# Mutating a minibinder against a Pseudovibrio acetyltransferase

Target, a GNAT-family acetyltransferase: MFENFQLTELACKTECTALCDTILSELPGWFGPYDVYKDYLENVKTRPVFIAQAGGEKLGLMALTQTSHACVDIHLLAIRSEHHGKGIGRAFVELAKRYARDCGATYLTVKTLGPSHENAEYAKTRKFYASVGFEPLEEFIDFWGKDVPMLLQCQRIG

Starting minibinder, 93 residues: MKIEEILKELEKASGSSEKVRELARKFAEKMSLEEIEELDKEVDEGFEEYLEAMFGGYPISSPDTESMKKWNKFVWTIKDVIEEFLEKKRKKS

Predicted complex (target, then binder):
């Protein structure tokens, strides 16, 4: 039984930043100085942000960016770990498809940690995106720096 | 000086790779081979923990590219010094 939740656009950028900060503050911090962390927070200020919530509780967020006239990228999708497996991720992807169609885009993309950095946990994220219609296009080995490859995944939406 | 204190000091300098390298070298010169090996292990573990936090829960995607590159450069600046001093200390032992 999936929980009742609603997806809405969050227009207030102060609230976007606060929610992103809350979710990211759950990360281990010894290699994450605030300056790097602050760059993540700045990015949500300039992008459309959508939230999932139930009964006032914020369950996750998605930030989108149109990278060309033809393409919308899922820039950030983060769901609090206690709310995984409830169909929230799939609902966010369906919203992203509608957003992309409304923008006149043909493609939806996402960037995930590439399989050249072997770890079964990261494979779960790639498997999720495959399950909602994404296919891998190319792995860029040093996209995020040494030993942090990126897999570009794409789906056609229109 | 404890490994965790060393890492905190390096983190304070993280805005400049030159400062991080200089400070890491100063610490490594005073450390035994065993201490450098422990630092190497802690840095490797921290690297993987950060990747897990950023990519390990699904669905999570696309952290900011510039932020990831800055973090990556910080880590590998430290790793370069560690490798240098592991070589130096092992040759003397």
């Amino acid at each position: 039984m999936f929980e009742n939740f609603q997806l809405t656009e969050l227009a207030c950028k102060t609230e976007c930043t606060a929610l992103c900060d809350t979710i990211l503050s759950e990360l281990p911090g010894w290699f994450g100085p605030y300056d790097v962390y602050k760059d993540y927070l700045e990015n949500v200020k300039t992008r459309p942000v959508f939230i999932a919530q139930a009964g006032g509780e914020k369950l996750g967020l998605m930030a989108l960016t149109q990278t060309s006239h033809a393409c919308v990228d899922i820039h950030l999708l983060a769901i609090r770990s206690e709310h995984h497996g409830k169909g929230i991720g799939r609902a966010f992807v369906e919203l992203a498809k509608r957003y992309a169609r409304d923008c006149g885009a043909t493609y939806l993309t996402v960037k995930t940690l590439g399989p050249s950095h072997e770890n079964a946990e990261y494979a779960k994220t790639r498997k999720f995106y495959a399950s909602v219609g994404f296919e891998p296009l190319e792995e860029f080995i040093d996209f995020w720096g040494k030993d942090v490859p990126m897999l570009l995944q794409c789906q056609r939406i229109g | 000086m404890k490994i965790e204190e060393i890492l905190k000091e390096l983190e304070k300098a993280s805005g400049s790779s030159e400062k991080v390298r200089e400070l890491a070298r100063k610490f490594a010169e005073k450390m035994s081979l065993e201490e450098i090996e422990e630092l190497d292990k802690e840095v490797d573990e921290g690297f993987e923990e950060y990747l897990e936090a950023m990519f390990g829960g699904y669905p999570i995607s696309s952290p900011d590219t510039e932020s990831m590159k800055k973090w990556n450069k910080f880590v590998w600046t430290i790793k370069d010094v560690i490798e240098e001093f592991l070589e130096k200390k092992r040759k003397k032992s």

The site spans the target's Trp30–Pro33 loop, a strand containing Leu77, a helix bearing Tyr122 and the Phe143–Val148 loop. The binder meets it mainly with helices 3 and 4 and the short strand and loops between them. All structures here are computed, so every effect on binding is a prediction rather than a measurement. Each mutant is compared with the parent sequence, the best design so far.

## E11D/E42G

Binder Glu11, in helix 1, rests on target Pro33, while Glu42, in helix 3, grazes target Trp30. Predicted binding is essentially unchanged. Both replacements only brush the target, suggesting that neither glutamate contributes much in this pose.

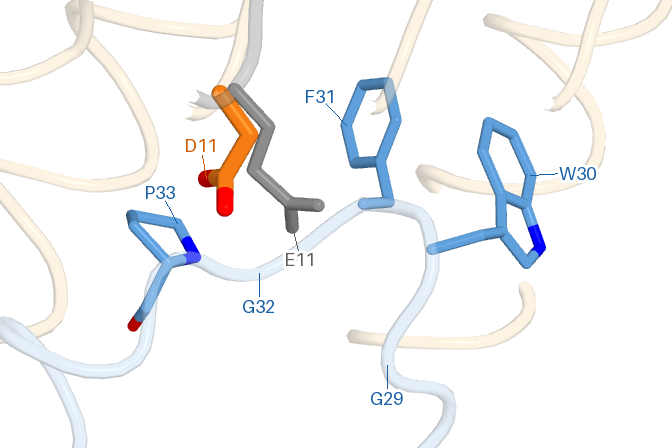
E11D beside target Gly29–Pro33, with the old side chain gray, the new one orange and target residues blue. These views use one predicted model apiece and draw its polar contacts as dashes; the text follows the consensus of the predictions, so the two can differ.

## F47I/L51H

In binder helix 3, Phe47 packs against target Asp147 and Val148, and Leu51 against target His117 and Val148. The mutant is predicted to bind far more weakly. No reliable pose emerges. Reshaping one hydrophobic side chain and making its neighbor polar may spoil their shared fit around target Val148.

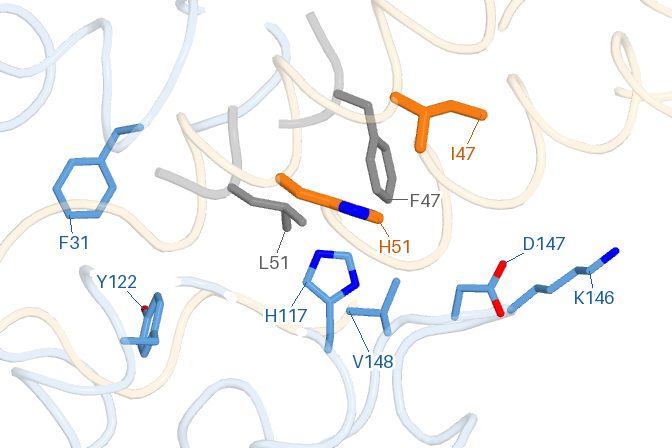
F47I/L51H with target His117, Tyr122 and Lys146–Val148.

## Y58I/D64G

Binder loop residue Tyr58 lies against target Lys124, Thr125 and Phe128 and makes a backbone hydrogen bond with target His84. Binder Asp64, also in a loop, contacts target Tyr40 and Asn43 but sits near the like-charged Asp39. The pair leaves predicted binding about level. Ile58 settles on target Ala78 and Gly64 makes little contact, so relief of repulsion may offset lost packing.

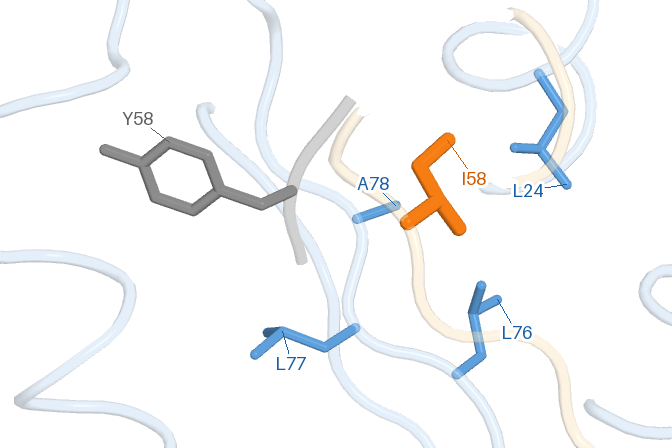
Y58I near target Leu24 and Leu76–Ala78, with the old binder laid onto the new pose.

## P59F/D64S

Pro59, in the binder's strand, touches target Leu77, Ile79 and Phe128, while binder Asp64 lies near target Asp39. These mutations are predicted to strengthen binding, and the mutant becomes the parent sequence.

Phe59 packs among target Ile23, Leu24, Leu76 and Ala78 and pairs its backbone with Leu77. Unlike proline, it offers both a large ring and a backbone NH. Ser64 removes a negative charge, though the two contributions cannot be separated.

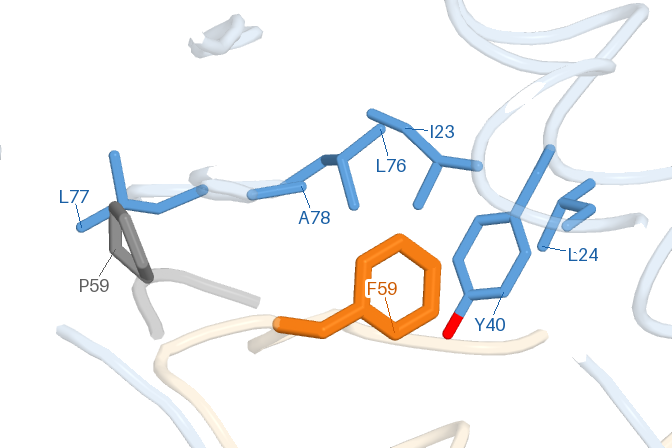
P59F among target Ile23, Leu24 and Leu76–Ala78, with the old binder laid onto the new pose.

## F47R/S67R

Binder Phe47 covers target Asp147 and Val148. Ser67, in helix 4, touches target Asp35 and Val36 and hydrogen-bonds to Asp39. Two arginines here are predicted to weaken binding. Arg47 hydrogen-bonds to the backbone of target Lys146, and Arg67 forms a salt bridge with target Asp39. These exposed polar contacts perhaps cannot repay the lost aromatic packing.

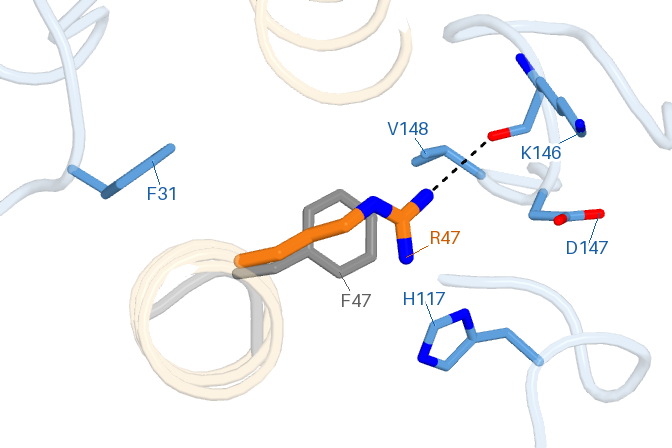
F47R with target His117 and Lys146–Val148.

## T65P

Thr65, at the start of binder helix 4, only skims target Phe143 and Trp144. Proline is predicted to strengthen binding and is carried forward. Its ring packs on target Phe143, and its restricted backbone, well suited to a helix's first turn, may steady the segment.

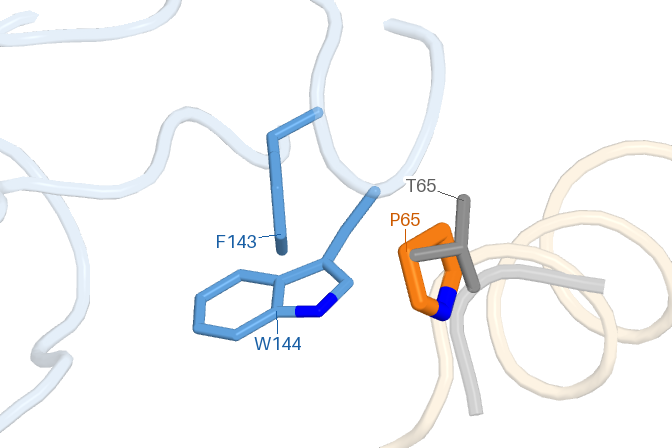
T65P beside target Phe143 and Trp144.

## K69A

Lys69, in binder helix 4, lies against target Trp144. Shortening it weakens predicted binding. Ala69 scarcely reaches the ring, and binder Trp71 loses its hydrogen bond to the backbone of target Phe31. Lysine's long hydrocarbon stem probably serves as a packing surface.

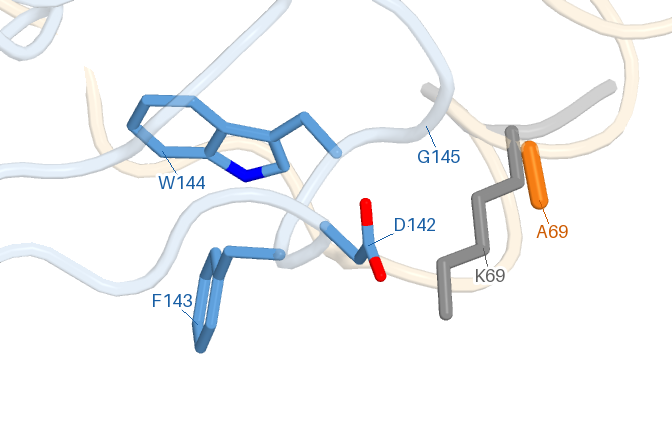
K69A with target Asp142–Gly145.

## G46R/E52R

In binder helix 3, Gly46 grazes target Gly29 and Phe31, and Glu52 makes a backbone hydrogen bond with target Tyr122. Stronger binding is predicted, and both mutations join the parent sequence.

Arg46 packs on target Phe31. Arg52 keeps the backbone bond and adds packing and a salt bridge with target Glu121. Added surface and complementary charge are both plausible causes, but neither is tested alone.

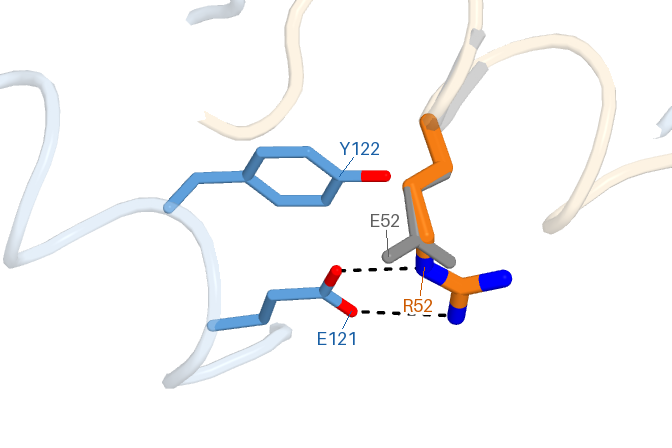
E52R with target Glu121 and Tyr122.

## K70L

Lys70, in binder helix 4, packs on target Pro33 and Asp35 and forms a salt bridge with the latter. Leucine is predicted to weaken binding. It finds no stable contact, probably because it lacks the reach and charge that suit this acidic spot.

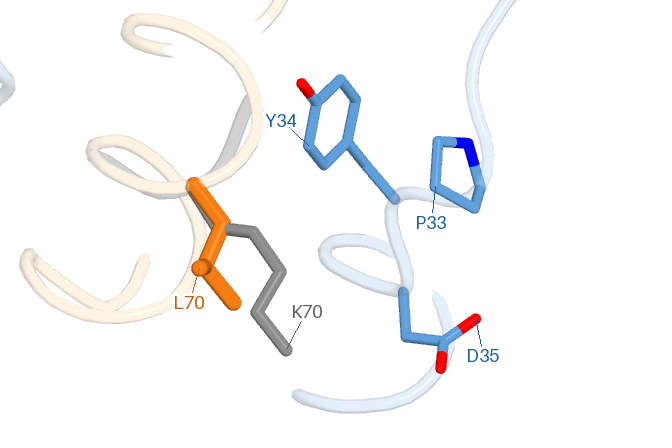
K70L near target Pro33–Asp35.

## S62V/W71Y

Binder loop residue Ser62 hydrogen-bonds with target Tyr40, Asp73, Ile74 and His75, through its hydroxyl and backbone. Trp71, in helix 4, bonds to the backbone of target Phe31. Together, the mutations are predicted to weaken binding sharply.

Val62 still packs on target His75 and Lys111, but trades those hydrogen bonds for a backbone bond with Asn43. Tyr71 rests on target Tyr34 without the old bond. Either loss could be responsible.

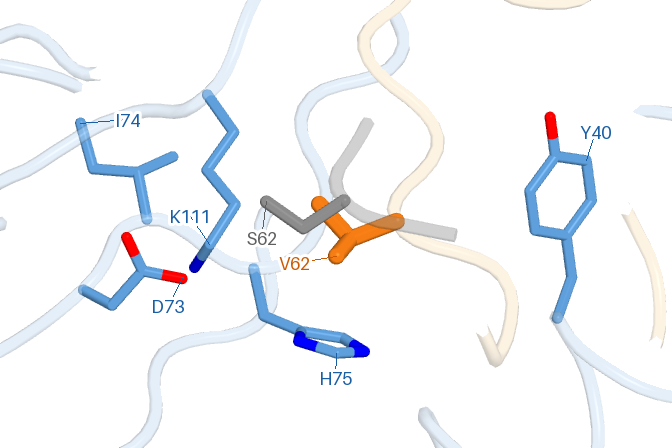
S62V with target Tyr40, Asp73–His75 and Lys111.

## L51Y

Binder Leu51 sits against target His117 and Val148. Tyrosine is predicted to weaken binding greatly. It touches the same residues, but binder Phe47 loses contact with target Asp147 and binder Ser62 loses its bond to target Asp73. As with the histidine tried earlier, a rigid, polar ring may fit this space poorly.

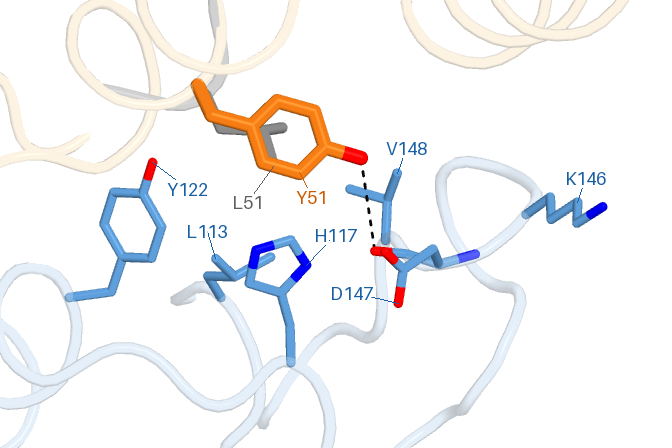
L51Y with target Leu113, His117, Tyr122 and Val148.

## F55L/P63D

Phe55, in binder helix 3, contacts target Leu113, Tyr122 and Trp144. Binder loop residue Pro63 packs on target Val36 and Trp144, with a backbone hydrogen bond to the latter. Much weaker binding is predicted for this mutant.

Leu55 no longer reaches target Tyr122, and Asp63 turns to target Asn43 and Arg47, forming a salt bridge with the arginine. Binder Ser61 and Ser62 lose their bonds to target Tyr40. Reduced packing and a disturbed loop may both contribute.

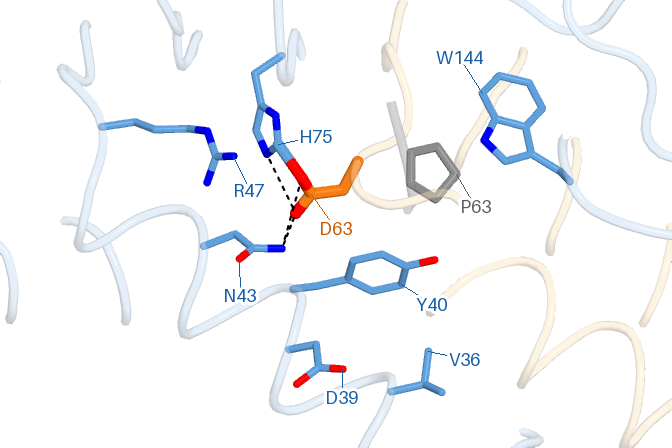
P63D with target Val36, Asn43, Arg47 and Trp144.

## E11L/F59I

Binder Glu11 now packs on target Phe31 and Gly32 and hydrogen-bonds to the Gly32 backbone. Binder Phe59 contacts target Leu27, Leu76 and Ala78. The pair is predicted to weaken binding. Leu11 only brushes target Gly32, and Ile59 retains just Ala78, suggesting a cost from the missing bond, an underfilled pocket or both.

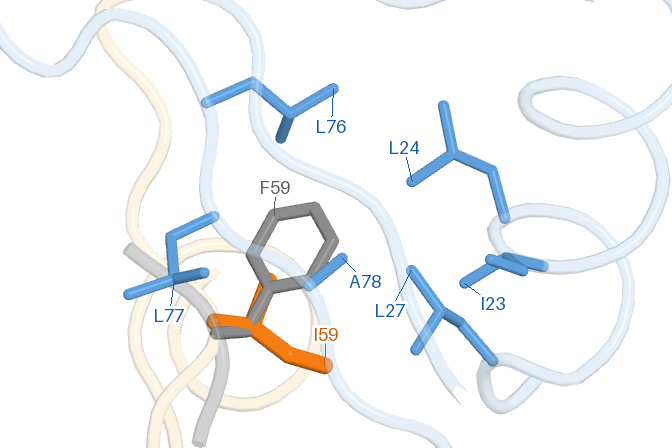
F59I among target Leu27 and Leu76–Ala78.

## S62L/P65A

Binder Ser62 holds its hydrogen-bond network around target Asp73, and binder Pro65 rests on target Phe143. Predicted binding weakens with these replacements. Leu62 leaves the network for target Trp144, while Ala65 hardly touches Phe143. Like valine, leucine lacks the hydroxyl that this polar site seems to favor, though losing the proline may also matter.

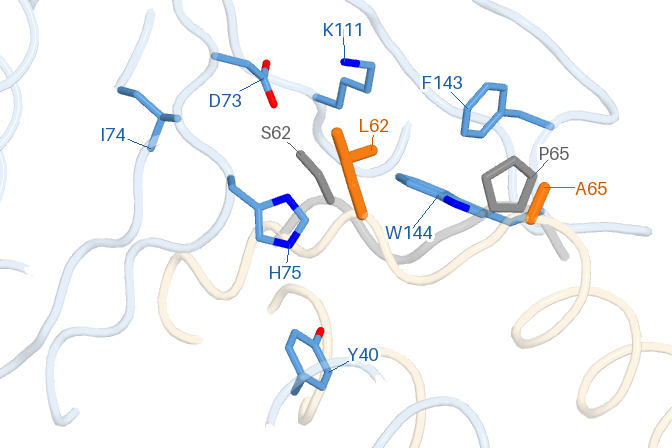
S62L/P65A with target Asp73–His75, Phe143 and Trp144.

## E11K

Binder Glu11 lies along target Phe31 and Gly32, bonded to the Gly32 backbone. Reversing its charge is predicted to weaken binding. Lys11 still touches target Gly32 but bonds to the Trp30 backbone instead. Since aspartate was tolerated in an earlier background, an acidic group may be preferred, although the contacts do not clearly explain why.

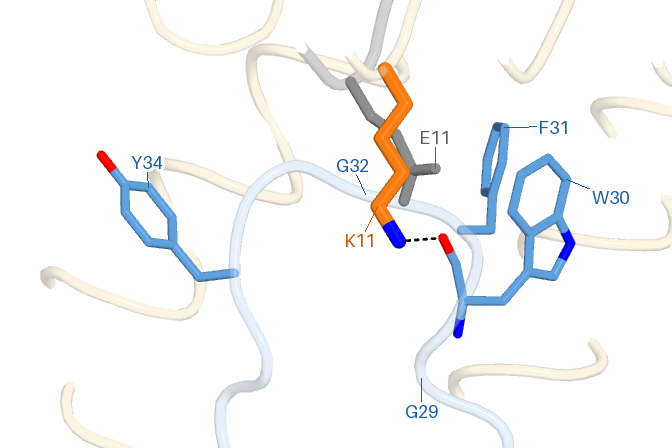
E11K beside target Gly29–Gly32.

## The resulting design

The best design carries G46R/E52R/P59F/D64S/T65P. It is predicted to bind far more strongly than the starting minibinder, with a confidently modeled interface.

Final sequence: MKIEEILKELEKASGSSEKVRELARKFAEKMSLEEIEELDKEVDERFEEYLRAMFGGYFISSPSPESMKKWNKFVWTIKDVIEEFLEKKRKKS

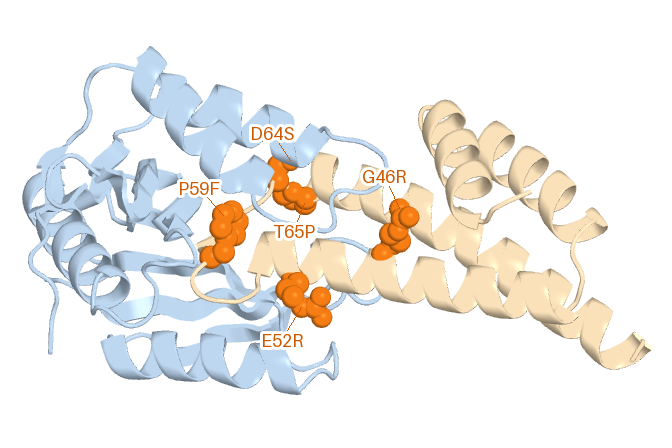
The whole final complex, with the target pale blue, the binder pale orange and side chains that differ from the start as orange spheres.

## What this target wants

The predictions favor close hydrophobic packing: binder Phe47 and Leu51 around target Val148, Phe55 against target Tyr122 and Trp144, Phe59 beside target Leu76 and Ala78, and Pro63 and Pro65 against target Trp144 and Phe143. Long binder side chains also suit the target's aromatics, with Lys69 on Trp144 and Arg46 on Phe31.

The favored polar contacts are binder Ser62's small hydroxyl near target Asp73, binder Glu11 and Trp71 at the backbone of the target's Phe31–Gly32 segment, and basic residues at binder positions 52 and 70 facing target Glu121 and Asp35. Evidence is firmest for Glu11, Leu51, Pro65, Lys69 and Lys70, whose positions were changed singly.

The models argue against polar rings at binder position 51, hydrophobic side chains at 62 or 70, smaller residues at 55, 59 or 69, and new salt bridges gained at the expense of existing packing.